Designing a minibinder against an archease domain

The target is an archease domain-containing protein from Chloroflexota, and its sequence here may cover just one domain. The site spans an acidic helix with exposed hydrophobic side chains, the neighboring strands and a loop.

Target sequence: MNGYKEVEHTADIALQVWAEDFYTLLRKAAEGLYALMGVKLATASTLQRLFTLPQGSKETILVDFLTELLFLVEEDGLFLSGFCFDASQDAISVRSTGEKILTLSREIKAVTFHNLHVETTDQGFSTTITFDV

Starting 90-residue binder: QRSDFQRFFRLLIELLEYLIEVSNDPRDARRLRFLRRVIDNAEQRDGDNPDNIRYLWYIVIRYLHRLPRKNSKTVRKMIESIERVFARIQ

This is the structural model for those sequences.
């Protein structure tokens, strides 16, 4: 079973994410992030994006991934989906579809590392991610 | 120490400001300014947490590997200064 859920928090916003494998965890984290931001898409053509994430712990890969998504929202106004991950010894190549964002209802300034742990479960992986807003 | 945490953030911001100043690519400069905001916010909210500092350093180092001037003498010296303070915090 794969999914995400917003978790109520006093000063920041948190996202709970779970998935059967790590790359599906990344996909669900992306979907959850965009849902927290309240993304509305323009009726525009799609484009392709390619970027890399250095190898590391699951936590660092997750934060690098989400930080790149936040940057692309800010720099290019892009929503990414359809992620394909290709790992090598040194890096993970990420290919995705990009769509232009029409509006956001909430600004997210950063992914935080506060109590960030990617836990292995009987059903795969689970984590809670806190964002600065 | 609190003074070590403050020194870490000061040195990290100095590195990013230097890289922004010497950047020839507007997109690299925008990414570095984005990182500076992330670091400023993290200092304000959780500036004396060693875990926060470890992850911030890790993110910055990973971005530095993407930049064309990552091996310049000035950058290496700044990194070495940060690494010394980082080691004391650990």
């Amino acid at each position: 079973m794969n999914g995400y859920k917003e978790v109520e928090h006093t000063a920041d916003i948190a996202l709970q994410v779970w998935a059967e494998d790590f790359y599906t965890l990344l996909r669900k984290a992306a979907e959850g992030l965009y849902a927290l931001m309240g993304v509305k898409l323009a009726t525009a053509s799609t484009l392709q994006r390619l970027f890399t994430l250095p190898q590391g712990s699951k936590e660092t890969i997750l934060v690098d991934f989400l930080t790149e998504l936040l940057f692309l929202v800010e720099e290019d106004g892009l929503f990414l989906s359809g992620f394909c991950f290709d790992a090598s010894q040194d890096a993970i190549s990420v290919r995705s579809t990009g769509e232009k964002i029409l509006t956001l209802s909430r600004e997210i300034k950063a992914v935080t590392f506060h109590n960030l742990h990617v836990e292995t479960t009987d059903q795969g992986f689970s984590t809670t991610i806190t964002f600065d807003v | 120490q609190r003074s070590d945490f403050q020194r870490f953030f000061r040195l990290l911001i100095e590195l990013l400001e230097y890289l922004i100043e010497v950047s020839n690519d507007p997109r690299d400069a925008r990414r570095l300014r984005f990182l500076r905001r992330v670091i400023d916010n993290a200092e304000q909210r959780d500036g004396d947490n060693p875990d926060n500092i470890r992850y911030l350093w890790y993110i910055v180092i990973r971005y530095l590997h993407r930049l064309p001037r990552k091996n310049s003498k000035t950058v290496r010296k700044m990194i070495e200064s940060i690494e010394r303070v980082f080691a004391r915090i650990q």

Every structure and outcome here is computed, and none is measured. The binder meets the target with its second helix, including positions 27 to 45, and its third, including 51 to 66. Each variant edits the running best and is compared with it. Edited positions always belong to the binder.

Q: Do R31L, L56M and I59H strengthen or weaken the predicted complex?

A: They weaken it greatly. R31 had formed a salt bridge with target E68 and rested on F71, while I59 touched target F113 and L56 grazed it. The variant has no reliable placement, so the cause is unclear.

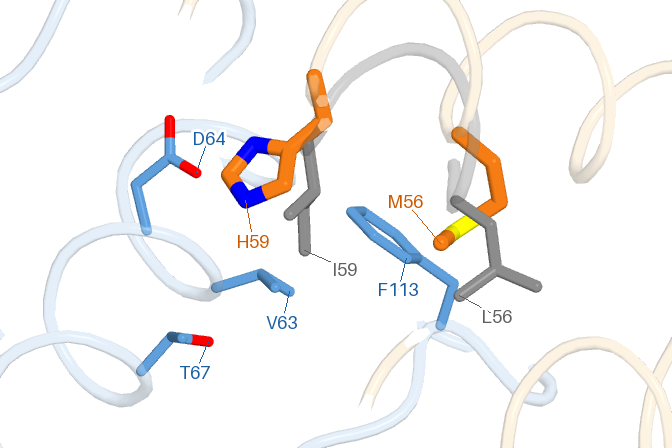
I59H and L56M near target V63, D64, T67 and F113, with old side chains gray, new ones orange and target residues blue. These views use one predicted model apiece and draw its polar contacts as dashes; the text follows the consensus of the predictions, so the two can differ.

Q: Which way does predicted binding move with R27N and D46L?

A: Sharply downward. Neutral asparagine cannot keep R27's salt bridge to target D76, which may matter more than D46's faint touch on target H114. No dependable binding mode emerges.

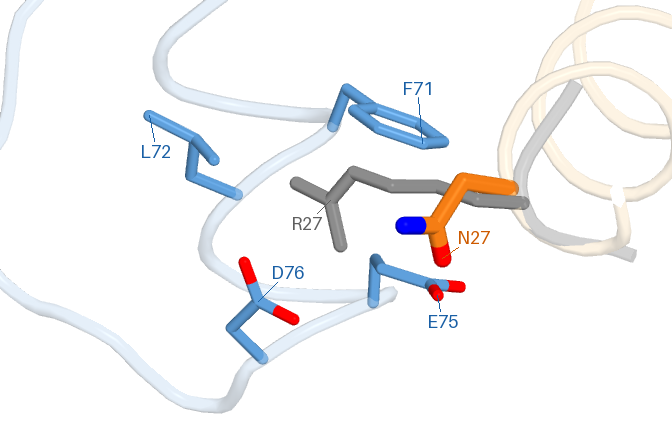
R27N, overlaid on the earlier pose, near target E75 and D76.

Q: Is the R30I, I59V variant a better, worse or equivalent predicted binder?

A: Worse. I30 lies against target F71 and E75 but gives up the salt bridge to E75. The smaller V59 leaves target F113 and only skims V63 and D64.

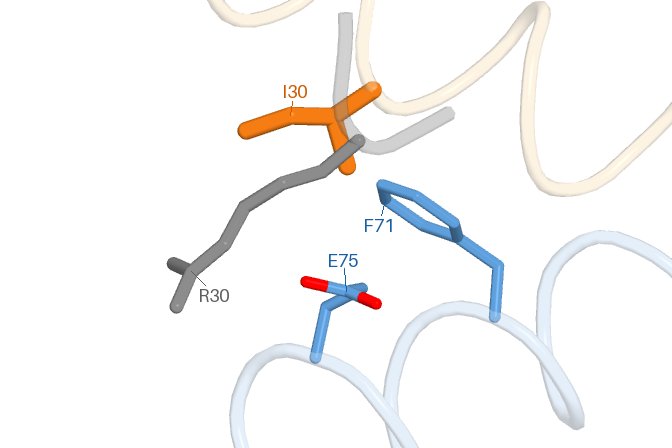
R30I beside target F71 and E75.

Q: Does R30N strengthen or weaken the modelled complex?

A: It strengthens it and becomes the running best. A hydrogen bond replaces the salt bridge to target E75, and binder R45 gains contact with target H114. A short polar side chain apparently serves here without any charge.

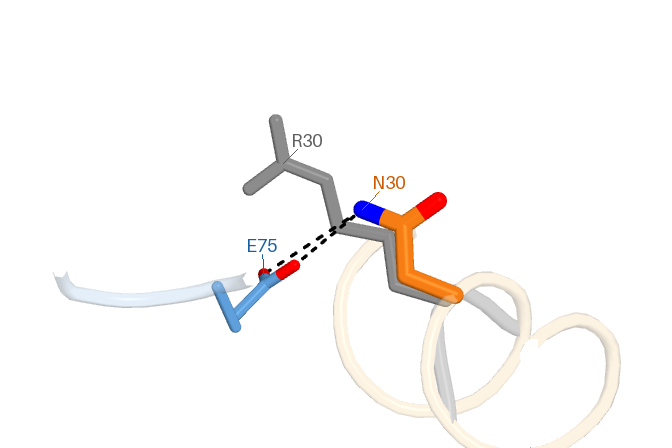
R30N beside target E75.

Q: In which direction do R37E, Y55W and R62H shift expected binding?

A: Downward. Reversing the charge at 37 removes its salt bridge to target E74. H62 keeps target P54 but loses T60 and the hydrogen bond to Q55's backbone. W55 retains tyrosine's partners, so the other edits look likelier causes.

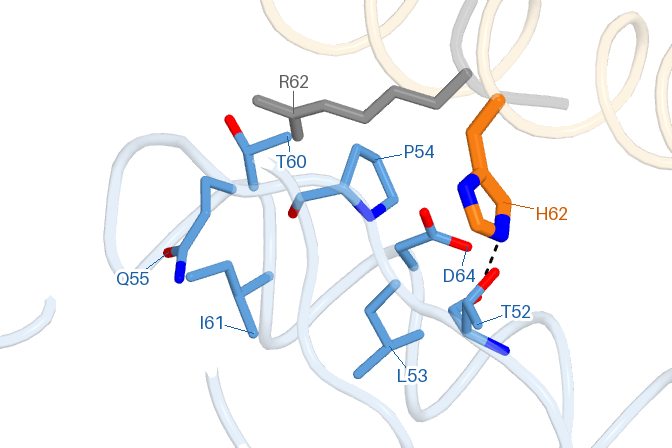
R62H near target P54, Q55 and T60.

Q: With R31E, Y55F and I59L, is the binder predicted to be better, worse or equivalent?

A: About equivalent, and the running best stays. The binder sits differently, and none of these positions keeps steady contact, giving up target E68, F71 and F113 among others. The contacts do not explain the tie.

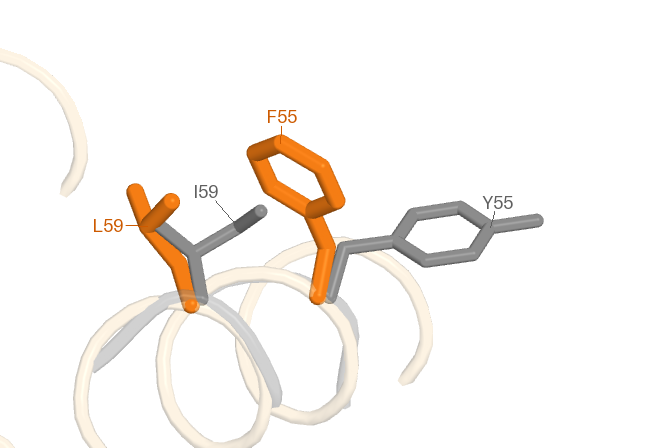
I59L and Y55F, with the old binder overlaid on the new pose and no target residue near enough to draw.

Q: Do V38L, N41H and R45K strengthen or weaken the computed complex?

A: They strengthen it, and all carry forward. V38 hardly reached the target, whereas the longer leucine meets its F113. H41 stays against target D132, adds T112 and moves its hydrogen bond from D132 to D12. K45 preserves the salt bridge to D12. Credit belongs to the group.

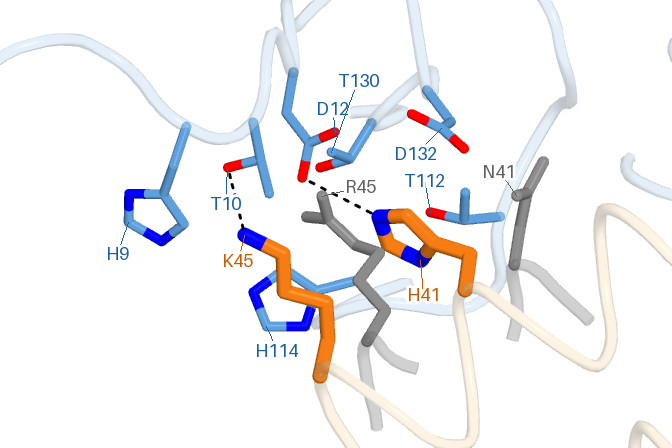
R45K and N41H near target D12, T112, H114 and D132.

Q: Where does predicted binding go with R27F and K45P?

A: Far downward, with no reliable placement. The edits remove the charges that paired with target D76 and D12, and proline may also disrupt the binder's second helix.

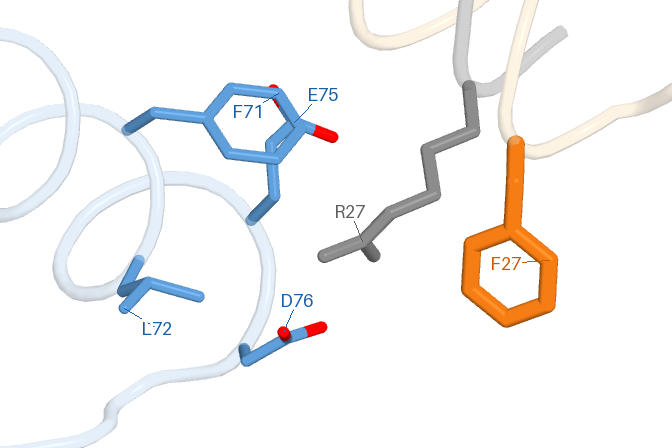
R27F near target F71, E75 and D76.

Q: Do R31H and R62E make a better, worse or equivalent binder in the model?

A: Much worse, with no trustworthy pose. The arginines had paired with target E68 and D64. Histidine is mostly uncharged, and glutamate would likely be repelled by D64.

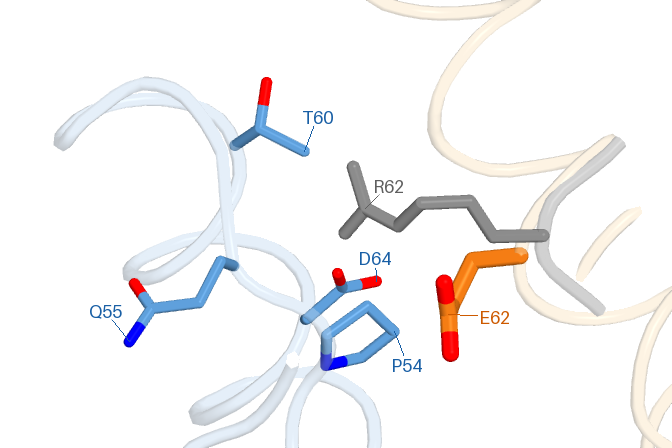
R62E, overlaid on the earlier pose, near target P54 and D64.

Q: Do R31A, F34L and I59A strengthen or weaken the predicted complex?

A: They weaken it greatly, leaving the binder's position uncertain. F34 had covered target T67, L70, F71 and E74, I59 had met T60, V63 and F113, and R31 had held E68. Shrinking them together probably removes too much interface.

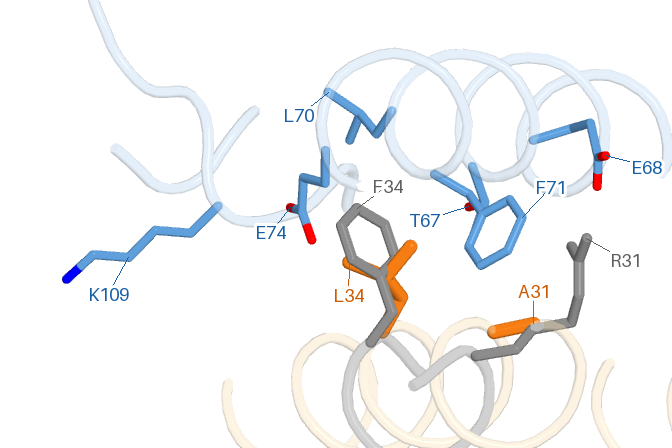
F34L and R31A near target T67, E68, L70, F71 and E74.

Q: Which way do R31K, N52D and I59K move expected binding?

A: Upward, giving a new running best in a shifted pose. K31 keeps target E68 and F71, and D52 adds a hydrogen bond to the backbone of target F113. K59 trades nonpolar packing for salt bridges to target D64 and E68, plausibly a good match for this acidic helix, though no edit is isolated.

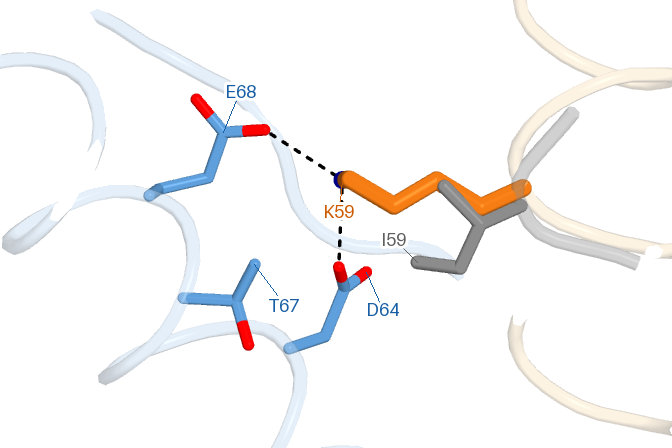
I59K near target D64, T67 and E68, with the old binder overlaid on the new pose.

Q: Is K45T predicted to be better, worse or equivalent?

A: Much worse. K45 in the running best pairs with target D132. Short, neutral threonine loses that salt bridge and touches target D90 in a different pose, suggesting that lysine anchors this end of the helix.

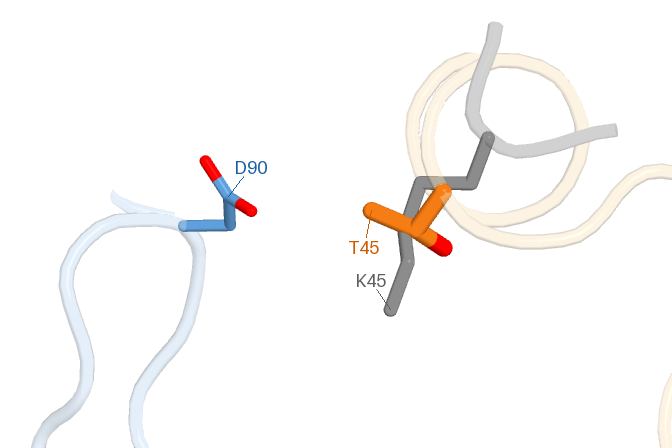
K45T near target D90, with the old binder overlaid on the new pose.

Q: Do Y55F and R62F strengthen or weaken the modelled complex?

A: They strengthen it, and both are kept. F55 gives up tyrosine's hydrogen bonds to target D64 and T67 but nestles against those residues, V63 and F113. R62 had only been resting on target P54, as F62 does. Nonpolar rings may suit these patches, although Y55F was also part of the earlier tie.

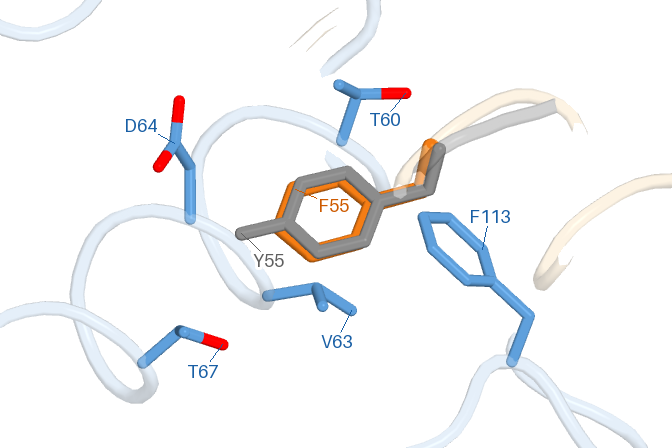
Y55F among target V63, D64, T67 and F113.

Q: In which direction does K31D move predicted binding?

A: Sharply downward. Position 31 loses target E68 and F71, the pose shifts, and binder R27 parts from target D76. Repulsion by E68 is plausible. The earlier R31E variant also lost these contacts at 31, but tied with other edits in another pose.

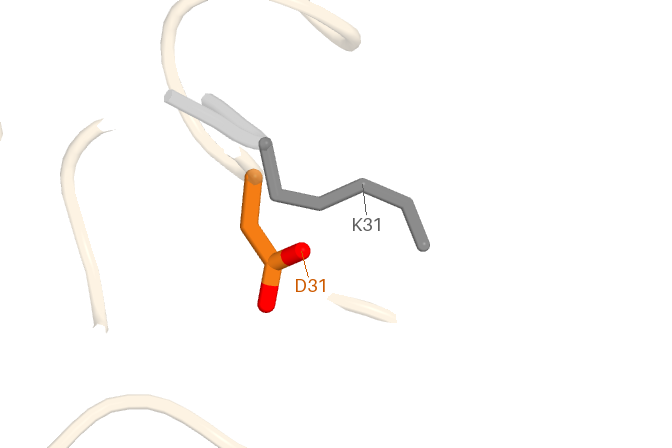
K31D, with the old binder overlaid on the new pose and no target residue near enough to draw.

Q: Do R27F, F55H and K59Y give a better, worse or equivalent predicted binder?

A: Much worse. F27 touches target F71 but forfeits D76, and Y59 lies on target D64 and T67 without lysine's salt bridges. H55 gains a hydrogen bond to D64, which apparently cannot offset the lost charge pairing.

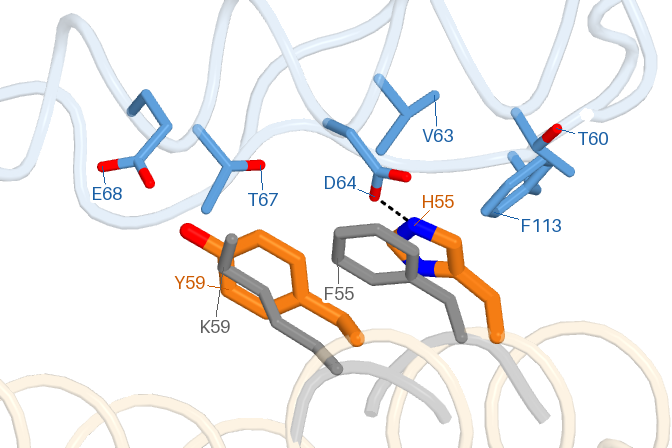
F55H and K59Y near target D64, T67, E68 and F113.

Q: Do K31N, R37H and F55S strengthen or weaken the computed complex?

A: They weaken it greatly, and no credible pose remains. The edits remove the charges facing target E68 and E74, along with the ring filling the space beside target V63 and F113. Any of these losses could contribute.

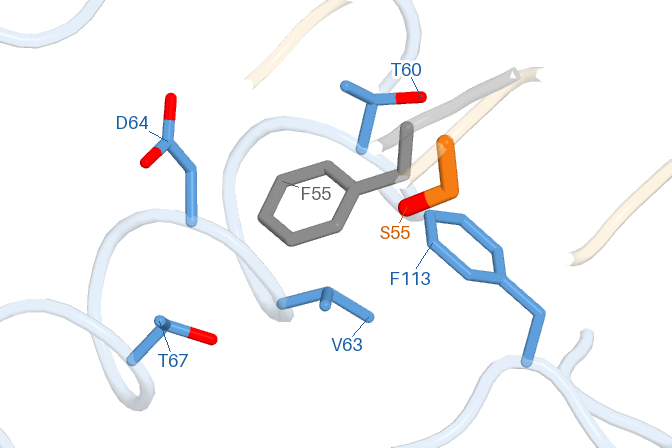
F55S, overlaid on the earlier pose, near target V63, T67 and F113.

Q: Where does expected binding go with K31M, H41Q and K45H?

A: Far downward. M31 still leans on target F71 but cannot pair with E68. In the shifted pose, Q41 and H45 lose steady contact, releasing target D132.

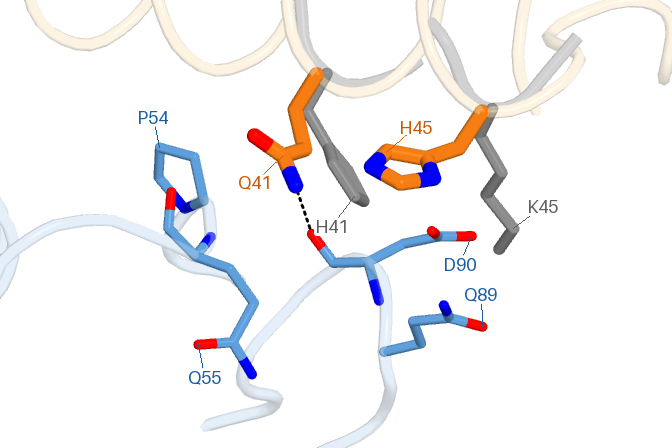
H41Q and K45H near target P54, Q55, Q89 and D90, with the old binder overlaid on the new pose.

Q: Is the K31H, L38V, D51Y variant predicted to be better, worse or equivalent?

A: Much worse. H31 keeps target F71 but has a hydrogen bond to E68 in place of the salt bridge. V38 remains marginal, Y51 leaves target F113, and binder K45 loses target D132. The damage may be shared.

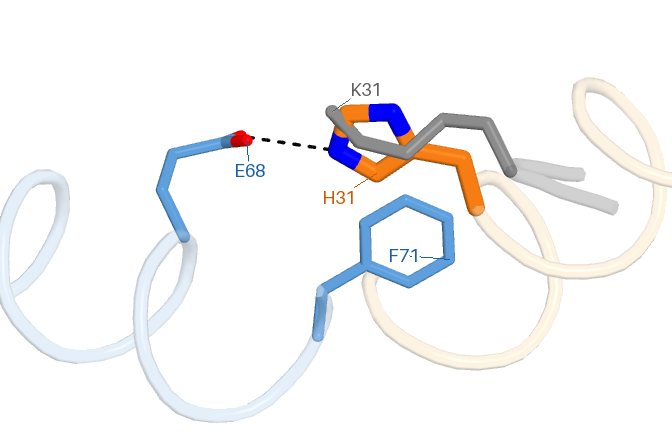
K31H beside target E68 and F71.

The overall best is the variant that added Y55F and R62F. It is predicted to bind far better than the start, with a confidently modelled interface, and also carries R30N, R31K, V38L, N41H, R45K, N52D and I59K.

Final sequence: QRSDFQRFFRLLIELLEYLIEVSNDPRDANKLRFLRRLIDHAEQKDGDNPDDIRFLWYKVIFYLHRLPRKNSKTVRKMIESIERVFARIQ

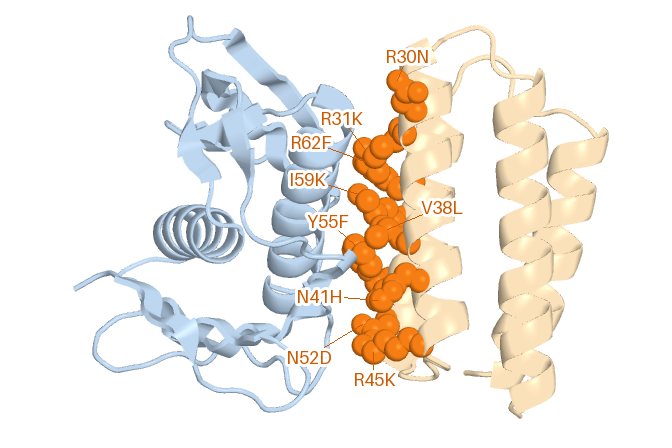
The final complex, with the target pale blue, the binder pale orange and side chains changed from the start as orange spheres.

The predictions favor long, positive binder side chains facing the target's acids: R27 at D76, K31 at E68, R37 at E74, K45 at D132, and K59 at D64 and E68. They also favor aromatic packing, with binder F34 on target L70 and F71, F55 beside target V63 and F113, and F62 on target P54. Polar binder residues complete the interface: N30 at target E75, H41 at D132 and D52 at F113's backbone.

The clearest things to avoid, each tested alone, are aspartate at 31 and threonine at 45. Evidence from combined edits also argues against giving up the charge at 27 or 37, replacing K59 with tyrosine, or shrinking the rings at 34 and 55.